Interviewer: How does a binder cover greasy side chains while also satisfying exposed backbone and charged groups? That is the problem at this site on a CRM domain-containing protein from Lactobacillaceae.

The target reads: MEILSGKQKRYLRSQGNQLPAIFSVGKNGLTKIWLGQVLDALRVHELIKISLQQSAVVDIDAAIKFIQKNSQIMIAQKIGHTLLLYLPSSNPDYQKISVEVNELAH

The starting design, a 79-residue minibinder, reads: MTAEERLEAEIMRYARAAGERAVRRGPRESDVERGRRALVAEMKRRHPDVDESYVEWYFDLYFHLARDRKRAEDAERGQ

Here is the predicted structure of the unmutated complex.
């Protein structure tokens, strides 16, 4: 798992401010299907925001552990029940945010 | 499922179908824009208070995913 610098995190947070929360986590909890949808979205967008709904059966720390155990997704920010997730895309056509992140000091 | 979870699942289902349809019709920007607008109109008809940009976000996601699948399939046949 790569480690983001303070500059890189600040950049990612600035880009994430206006993002809507997607792929809400509720009663069904964290599943392989949900994680697959998150990974697909990150391949296209590289940065997404997710949230745990009131109905969620897991807390935010459990969600972080699940994501970290089952993927290379980086957690750029945690605020309340919301996570800002970052993963550089393997498809060069979608490498926009990762280009900027790489230019910042590691 | 809560009503919010049911709405999100519905938006995802309709957006996936709409994105796939847009890829089949062609990659022209005017066709993609038409598909995006049609999805938003349908979701607003069904759910008048729905956030249009939220619907558009899912359309754009599923369009790109469908286009990538088609491009990958075409590349495999060309190899």

Designer: The site combines a loop, target residues Pro20 to Lys27, with a helical face carrying Ala41, Arg43, Val44 and His45, and Tyr94 nearby. The binder meets it with its first and third helices. All structures and binding effects here come from computation, not experiment.

Interviewer: Take the binder mutant Glu5Val, Leu61Arg and Arg71Lys. Glu5 hydrogen-bonds to the target's Ser55 and Lys27 backbone, Leu61 rests against its Ala41 and Val44, and Arg71 grazes its Asp93.

Designer: This is predicted to impair binding severely, and no reliable pose emerges. Removing a hydrogen-bonding group or pushing a charge against nonpolar residues could each be responsible.

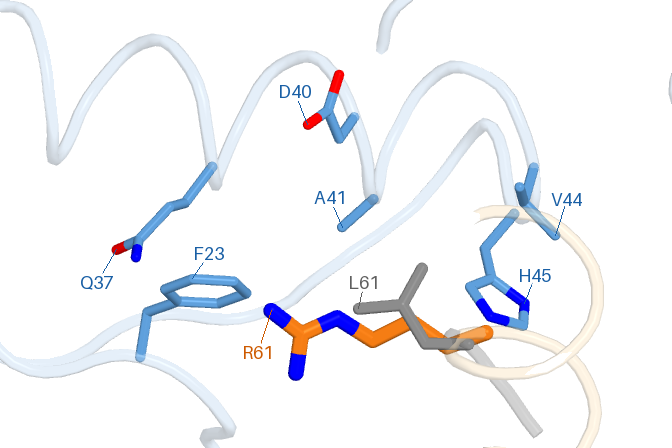
Leu61Arg near target Ala41 and Val44, with the old side chain gray, the new one orange and target residues blue. In every panel, a dashed line is a polar contact in that particular model; the text goes by what most predictions agree on, which may be fewer bonds.

Interviewer: What about Arg71His alone, at that light contact with target Asp93?

Designer: Predicted binding is essentially unchanged. His71 makes no lasting contact, so the arginine probably contributes little.

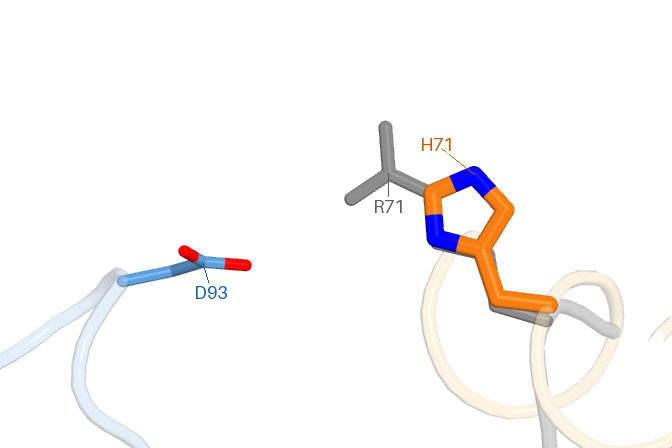
Arg71His beside target Asp93.

Interviewer: And Glu8Met? Glu8 lies against target Phe23 and Ser24, hydrogen-bonding to both backbones and the serine side chain.

Designer: The modelled interface deteriorates sharply. Met8 only brushes those residues, and binder Trp57 leaves Phe23, although binder Tyr54 gains a bond to the target's Ala21 backbone. Methionine presumably cannot replace a carboxylate as a partner for exposed backbone NH groups.

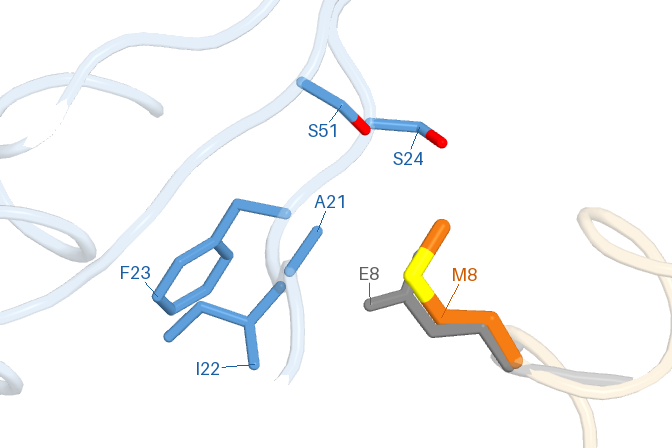
Glu8Met near target Phe23 and Ser24, with the old binder overlaid on the new pose.

Interviewer: Suppose Leu61, over target Ala41 and Val44, is enlarged by Leu61Phe.

Designer: It is predicted to bind about as well. The ring meets target Phe23, Asp40 and Ala41, and binder Arg71 gains a salt bridge to Asp93, but binder Leu65 loses Val44. The gains and losses may cancel.

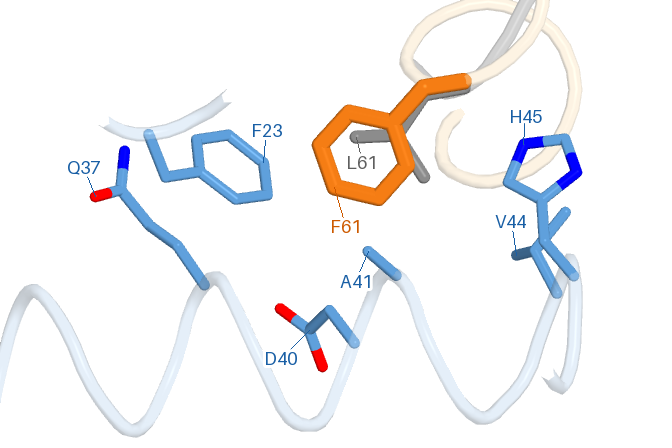
Leu61Phe among target Phe23, Asp40, Ala41 and Val44.

Interviewer: Next come Thr2Glu, Glu5Asp and Tyr58Trp. Thr2 skims target Gln53 and Ser55, and Glu5 bonds to Lys27 and Ser55. Tyr58 covers target Ile22 and Phe23 and bonds to the Phe23 backbone.

Designer: The modelled interface is about as good as before. Glu2 has no stable partner, Asp5 switches to target Gln53, and Trp58 keeps the packing without the hydrogen bond. Binder Glu8 loses its Ser24 bonds, but new contacts with target His45 and Asp93 may compensate.

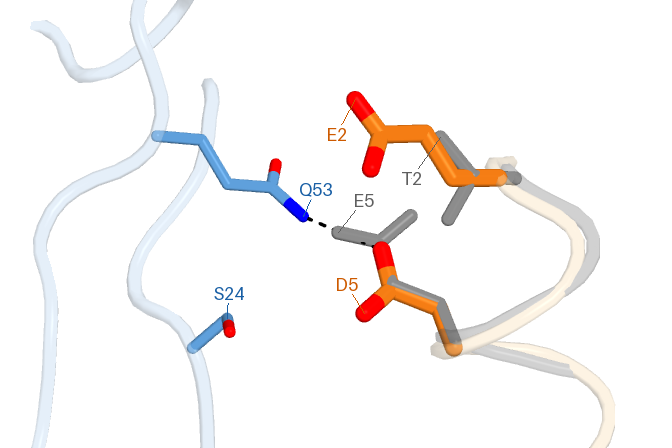
Glu5Asp and Thr2Glu near target Ser24 and Gln53, with the old binder overlaid on the new pose.

Interviewer: Tyr54 sits in the third helix, lightly touching target Pro20, Ala21 and Ile22. What does Tyr54Met do?

Designer: It is predicted to boost binding, and this mutant becomes the parent sequence. Met54 merely skims Pro20 and Ala21, so the contacts don't explain the gain. A flexible chain may simply fit beside the loop more easily.

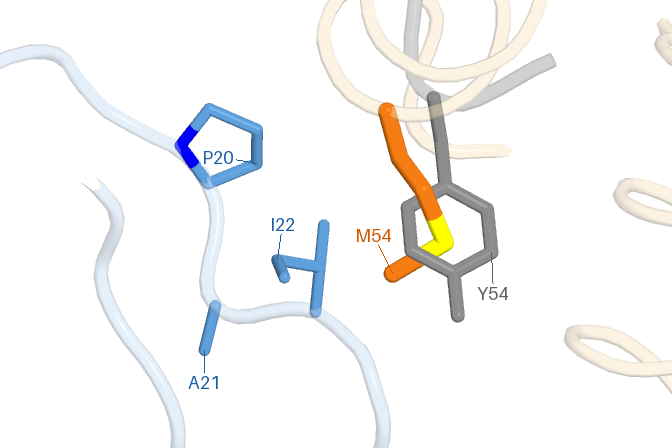
Tyr54Met beside target Pro20, Ala21 and Ile22.

Interviewer: On that parent, consider Glu5Asp, Tyr58Met and Asp68Glu. Glu5 now contacts target Gln53 and Ser55, and Tyr58 still holds Ile22 and Phe23. Asp68 forms a salt bridge with target Arg43 and bonds to Tyr94.

Designer: This is expected to be a much weaker binder. Glu68 preserves those interactions and Asp5 bonds to Gln53, but Met58 retains only Ile22, and binder Glu8 loses its Ser24 bonds. Since the mutant with Asp5 and Trp58 holds up, losing the aromatic ring is a plausible cause, though it isn't isolated.

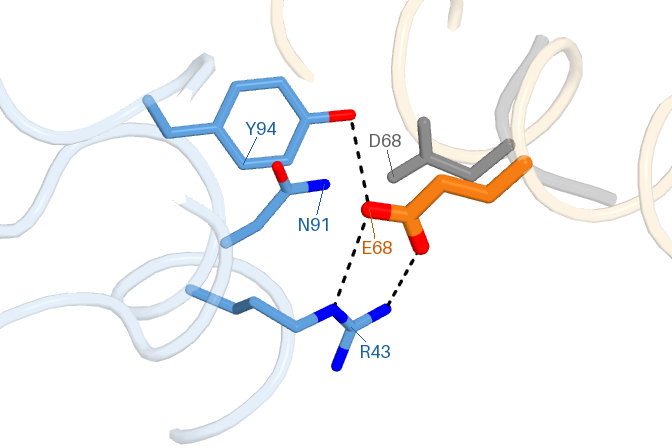
Asp68Glu with target Arg43, Asn91 and Tyr94.

Interviewer: How about Glu8Arg, Asp60Glu and Leu65Phe? Glu8 bonds to the target loop, Asp60 grazes target His45, and Leu65 lies on its Asp40 and Val44.

Designer: Together they are predicted to diminish binding greatly, leaving no trustworthy pose. I suspect the charge reversal, because arginine cannot accept hydrogen bonds as glutamate does, but the bulkier Phe65 could also matter.

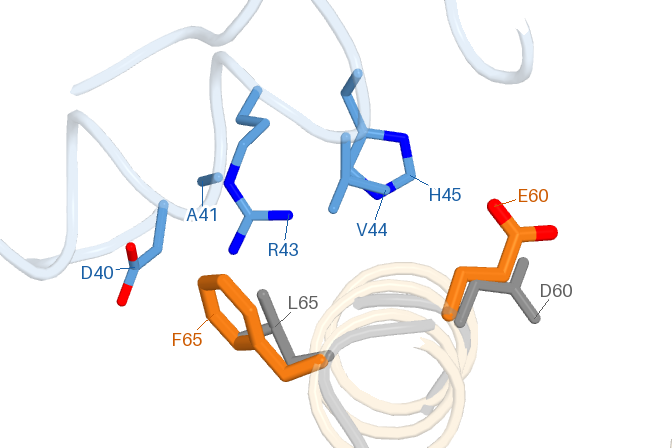
Leu65Phe and Asp60Glu near target Asp40, Val44 and His45, with the mutant overlaid on the earlier pose.

Interviewer: And Pro27Ala, Met54Arg and Glu76Ala? Of those binder residues, only Met54 reaches the target, faintly, at Pro20 and Ala21.

Designer: Predicted binding holds steady. Both alanines remain out of contact, and Arg54 leans on Pro20, suggesting that another flexible chain can serve there. Binder Asp68 loses its bridge to target Arg43 without an evident net cost.

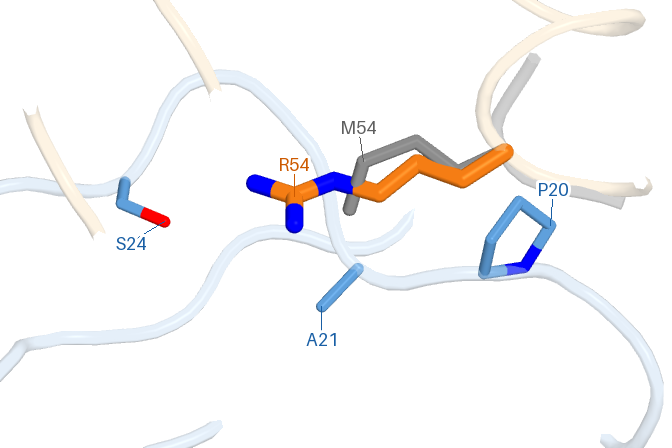
Met54Arg near target Pro20, Ala21 and Ser24.

Interviewer: Now take Ser53Val, Tyr58Phe and Leu65Trp. Ser53 brushes target Pro20, Tyr58 bonds to the Phe23 backbone, and Leu65 spans Asp40 and Val44.

Designer: The mutant is predicted to bind far worse. Val53 sits against Pro20, and Phe58 keeps its packing but lacks the bonding hydroxyl. Trp65 loses Val44, and binder Glu8 loses its Ser24 bonds. The Trp58 mutant tolerates similar hydrogen-bond losses, so bulk at 65 may contribute, though the substitutions can't be separated.

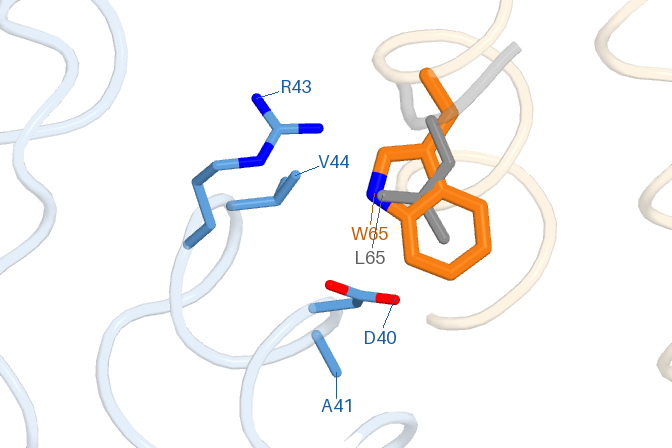
Leu65Trp near target Asp40, Arg43 and Val44.

Interviewer: What of Glu42Leu, in the second helix, where the glutamate has no regular target partner?

Designer: No real change in binding is predicted. Leucine also stays clear of the target, which probably explains it.

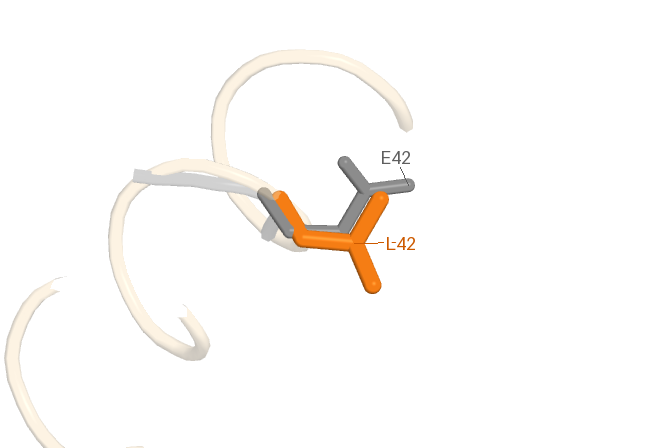
Glu42Leu, with no target residue close enough to draw.

Interviewer: And Thr2Val, where the threonine just reaches target Gln53?

Designer: The modelled interface is neither better nor worse. Val2 gives up that faint contact, which seems dispensable.

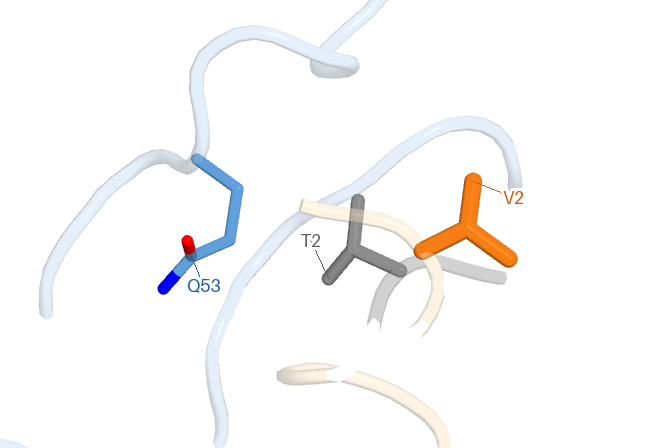
Thr2Val near target Gln53.

Interviewer: Consider Trp57Leu, Leu61Thr and Arg67Met. Trp57 spreads across target Pro20, Ile22, Phe23, Ala41, His45 and Ile48. Leu61 covers Ala41 and Val44, and Arg67 grazes Tyr94.

Designer: This combination is predicted to improve binding, and all three substitutions enter the parent sequence. Leu57 keeps Pro20, Ile22 and His45, Thr61 touches Ala41 and hydrogen-bonds to His45, and Met67 has no persistent contact. Binder Ser53 and Met54 settle onto target Pro20, while the backbone of binder His64 bonds to Tyr94. Smaller side chains may let the helix seat better, though this mutant alone cannot assign credit.

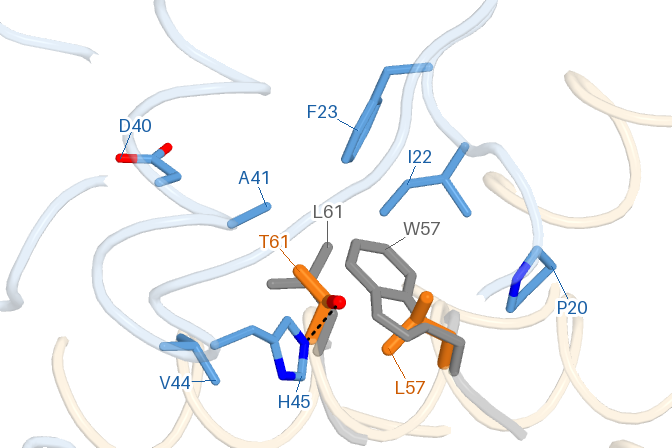
Trp57Leu and Leu61Thr among target Pro20, Ile22, Phe23, Ala41 and His45.

Interviewer: What happens with Leu57Trp alone, replacing the leucine that lies on target Pro20, Ile22 and His45?

Designer: The modelled interface deteriorates markedly. Tryptophan regains its broad footprint, yet binder Glu5 loses target Gln53 and Ser55, and Glu8 loses its bond to the Phe23 backbone. The large ring may shift the binder at the first helix's expense. So leucine matters in this background, despite touching less.

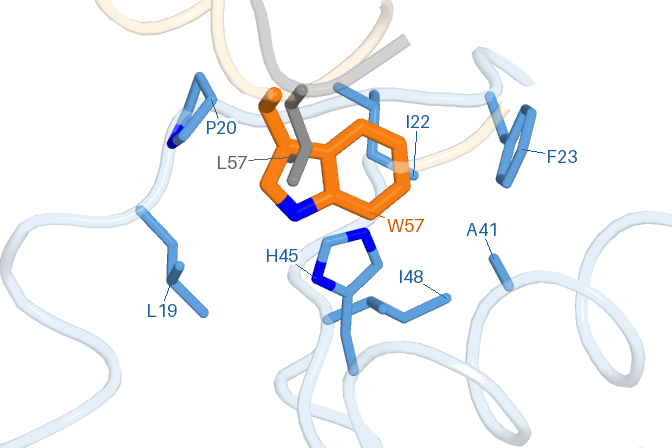
Leu57Trp among target Pro20, Ile22, Phe23, His45 and Ile48.

Interviewer: And Leu57Trp together with Asp31Glu and Ser53Ala? Leu57 has those same partners, Asp31 has no settled contact, and Ser53 rests on target Pro20.

Designer: Again, a far weaker binder is expected. Glu31 stays out of contact, and Ala53 only brushes Pro20. The same first-helix contacts disappear, despite a new bond from binder Glu4 to target Gln53. Tryptophan alone could account for this.

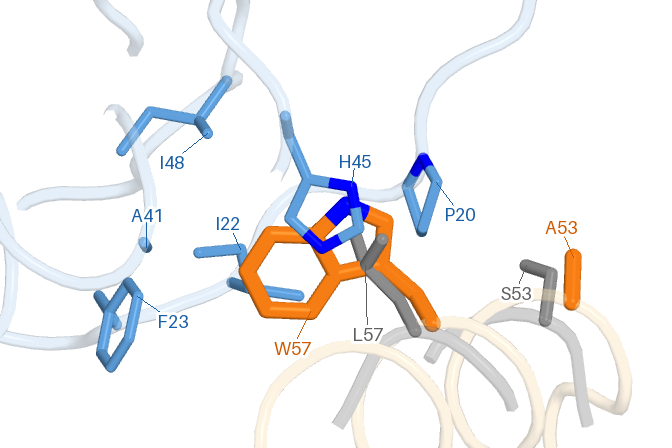
Leu57Trp and Ser53Ala near target Pro20, Ile22 and His45.

Interviewer: What about Glu5Asp, Thr61Leu and Asp68Gly? Glu5 engages target Lys27, Gln53 and Ser55, Thr61 meets Ala41 and His45, and Asp68 holds Arg43 and Tyr94.

Designer: They are predicted to impair binding drastically, with no dependable pose. Polar contacts are disturbed at both ends and the middle of the interface, and glycine may loosen the helix. Asp5 and Leu61 each appear in viable models, which makes Gly68 a suspect without proving it.

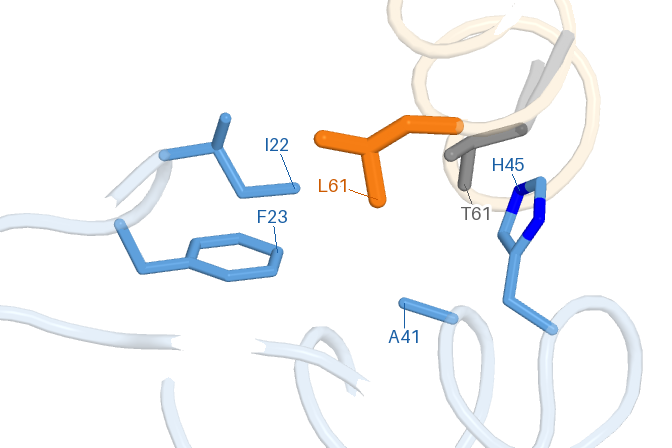
Thr61Leu near target Phe23, Ala41 and His45.

Interviewer: Take Ser53Ala by itself, against target Pro20.

Designer: It is predicted to bind much like the parent sequence. Alanine keeps the contact, so the hydroxyl appears unnecessary.

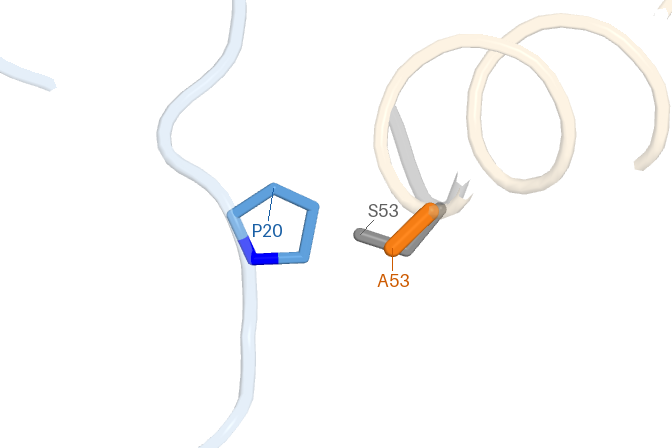
Ser53Ala beside target Pro20.

Interviewer: And Glu4Asp, Glu8Arg and Asp51Asn? Glu4 lies against target Gln53, Glu8 bonds to Phe23 and Ser24, and Asp51 skims Pro20.

Designer: This mutant is predicted to bind worse. Asp4 bonds to target Ser24 and Gln53, and Asn51 still skims Pro20. Arg8 bonds instead to the target's Ala21 and Ile22 backbone, while binder Glu5 loses Gln53 and Ser55, and Met12 trades Phe23 for Gln37. Arginine probably seeks backbone carbonyls and draws the helix out of place, though it doesn't act alone here.

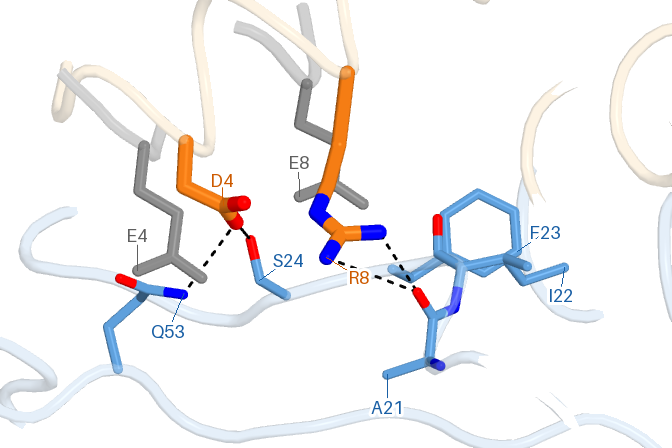
Glu8Arg and Glu4Asp near target Ala21, Ile22, Ser24 and Gln53.

Interviewer: Which design comes out best overall?

Designer: The one carrying Tyr54Met, Trp57Leu, Leu61Thr and Arg67Met. It is expected to be a much stronger binder than the starting design, and its interface is modelled with confidence.

Its sequence is: MTAEERLEAEIMRYARAAGERAVRRGPRESDVERGRRALVAEMKRRHPDVDESMVELYFDTYFHLAMDRKRAEDAERGQ

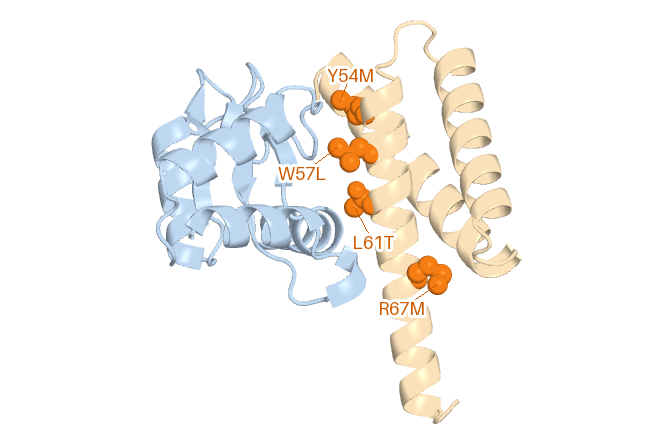
The final complex, with the target pale blue, the binder pale orange and side chains that differ from the start as orange spheres.

Interviewer: So what does this target want from a binder?

Designer: The predictions favor glutamate at binder position 8, accepting hydrogen bonds from the target's Phe23 and Ser24, with Glu5 reaching toward Lys27 and Ser55. They favor an aromatic ring at 58 over target Ile22 and Phe23, with Met12 alongside. Moderate size suits the middle: leucine at 57, accompanied by threonine at 61 for target His45, and a flexible chain at 54 beside Pro20. Farther along, the favored design keeps Leu65 on target Val44, and His64 and Asp68 against Tyr94, with the aspartate also meeting Arg43.

Avoid methionine or arginine at 8, and tryptophan at 57 alongside Thr61. Arginine at 61, large rings at 65 and glycine at 68 deserve caution, although their evidence comes only from combined substitutions. Here, more contact does not reliably mean better predicted binding: the models favor nonpolar side chains that fit while leaving the hydrogen bonds to the target's loop in place.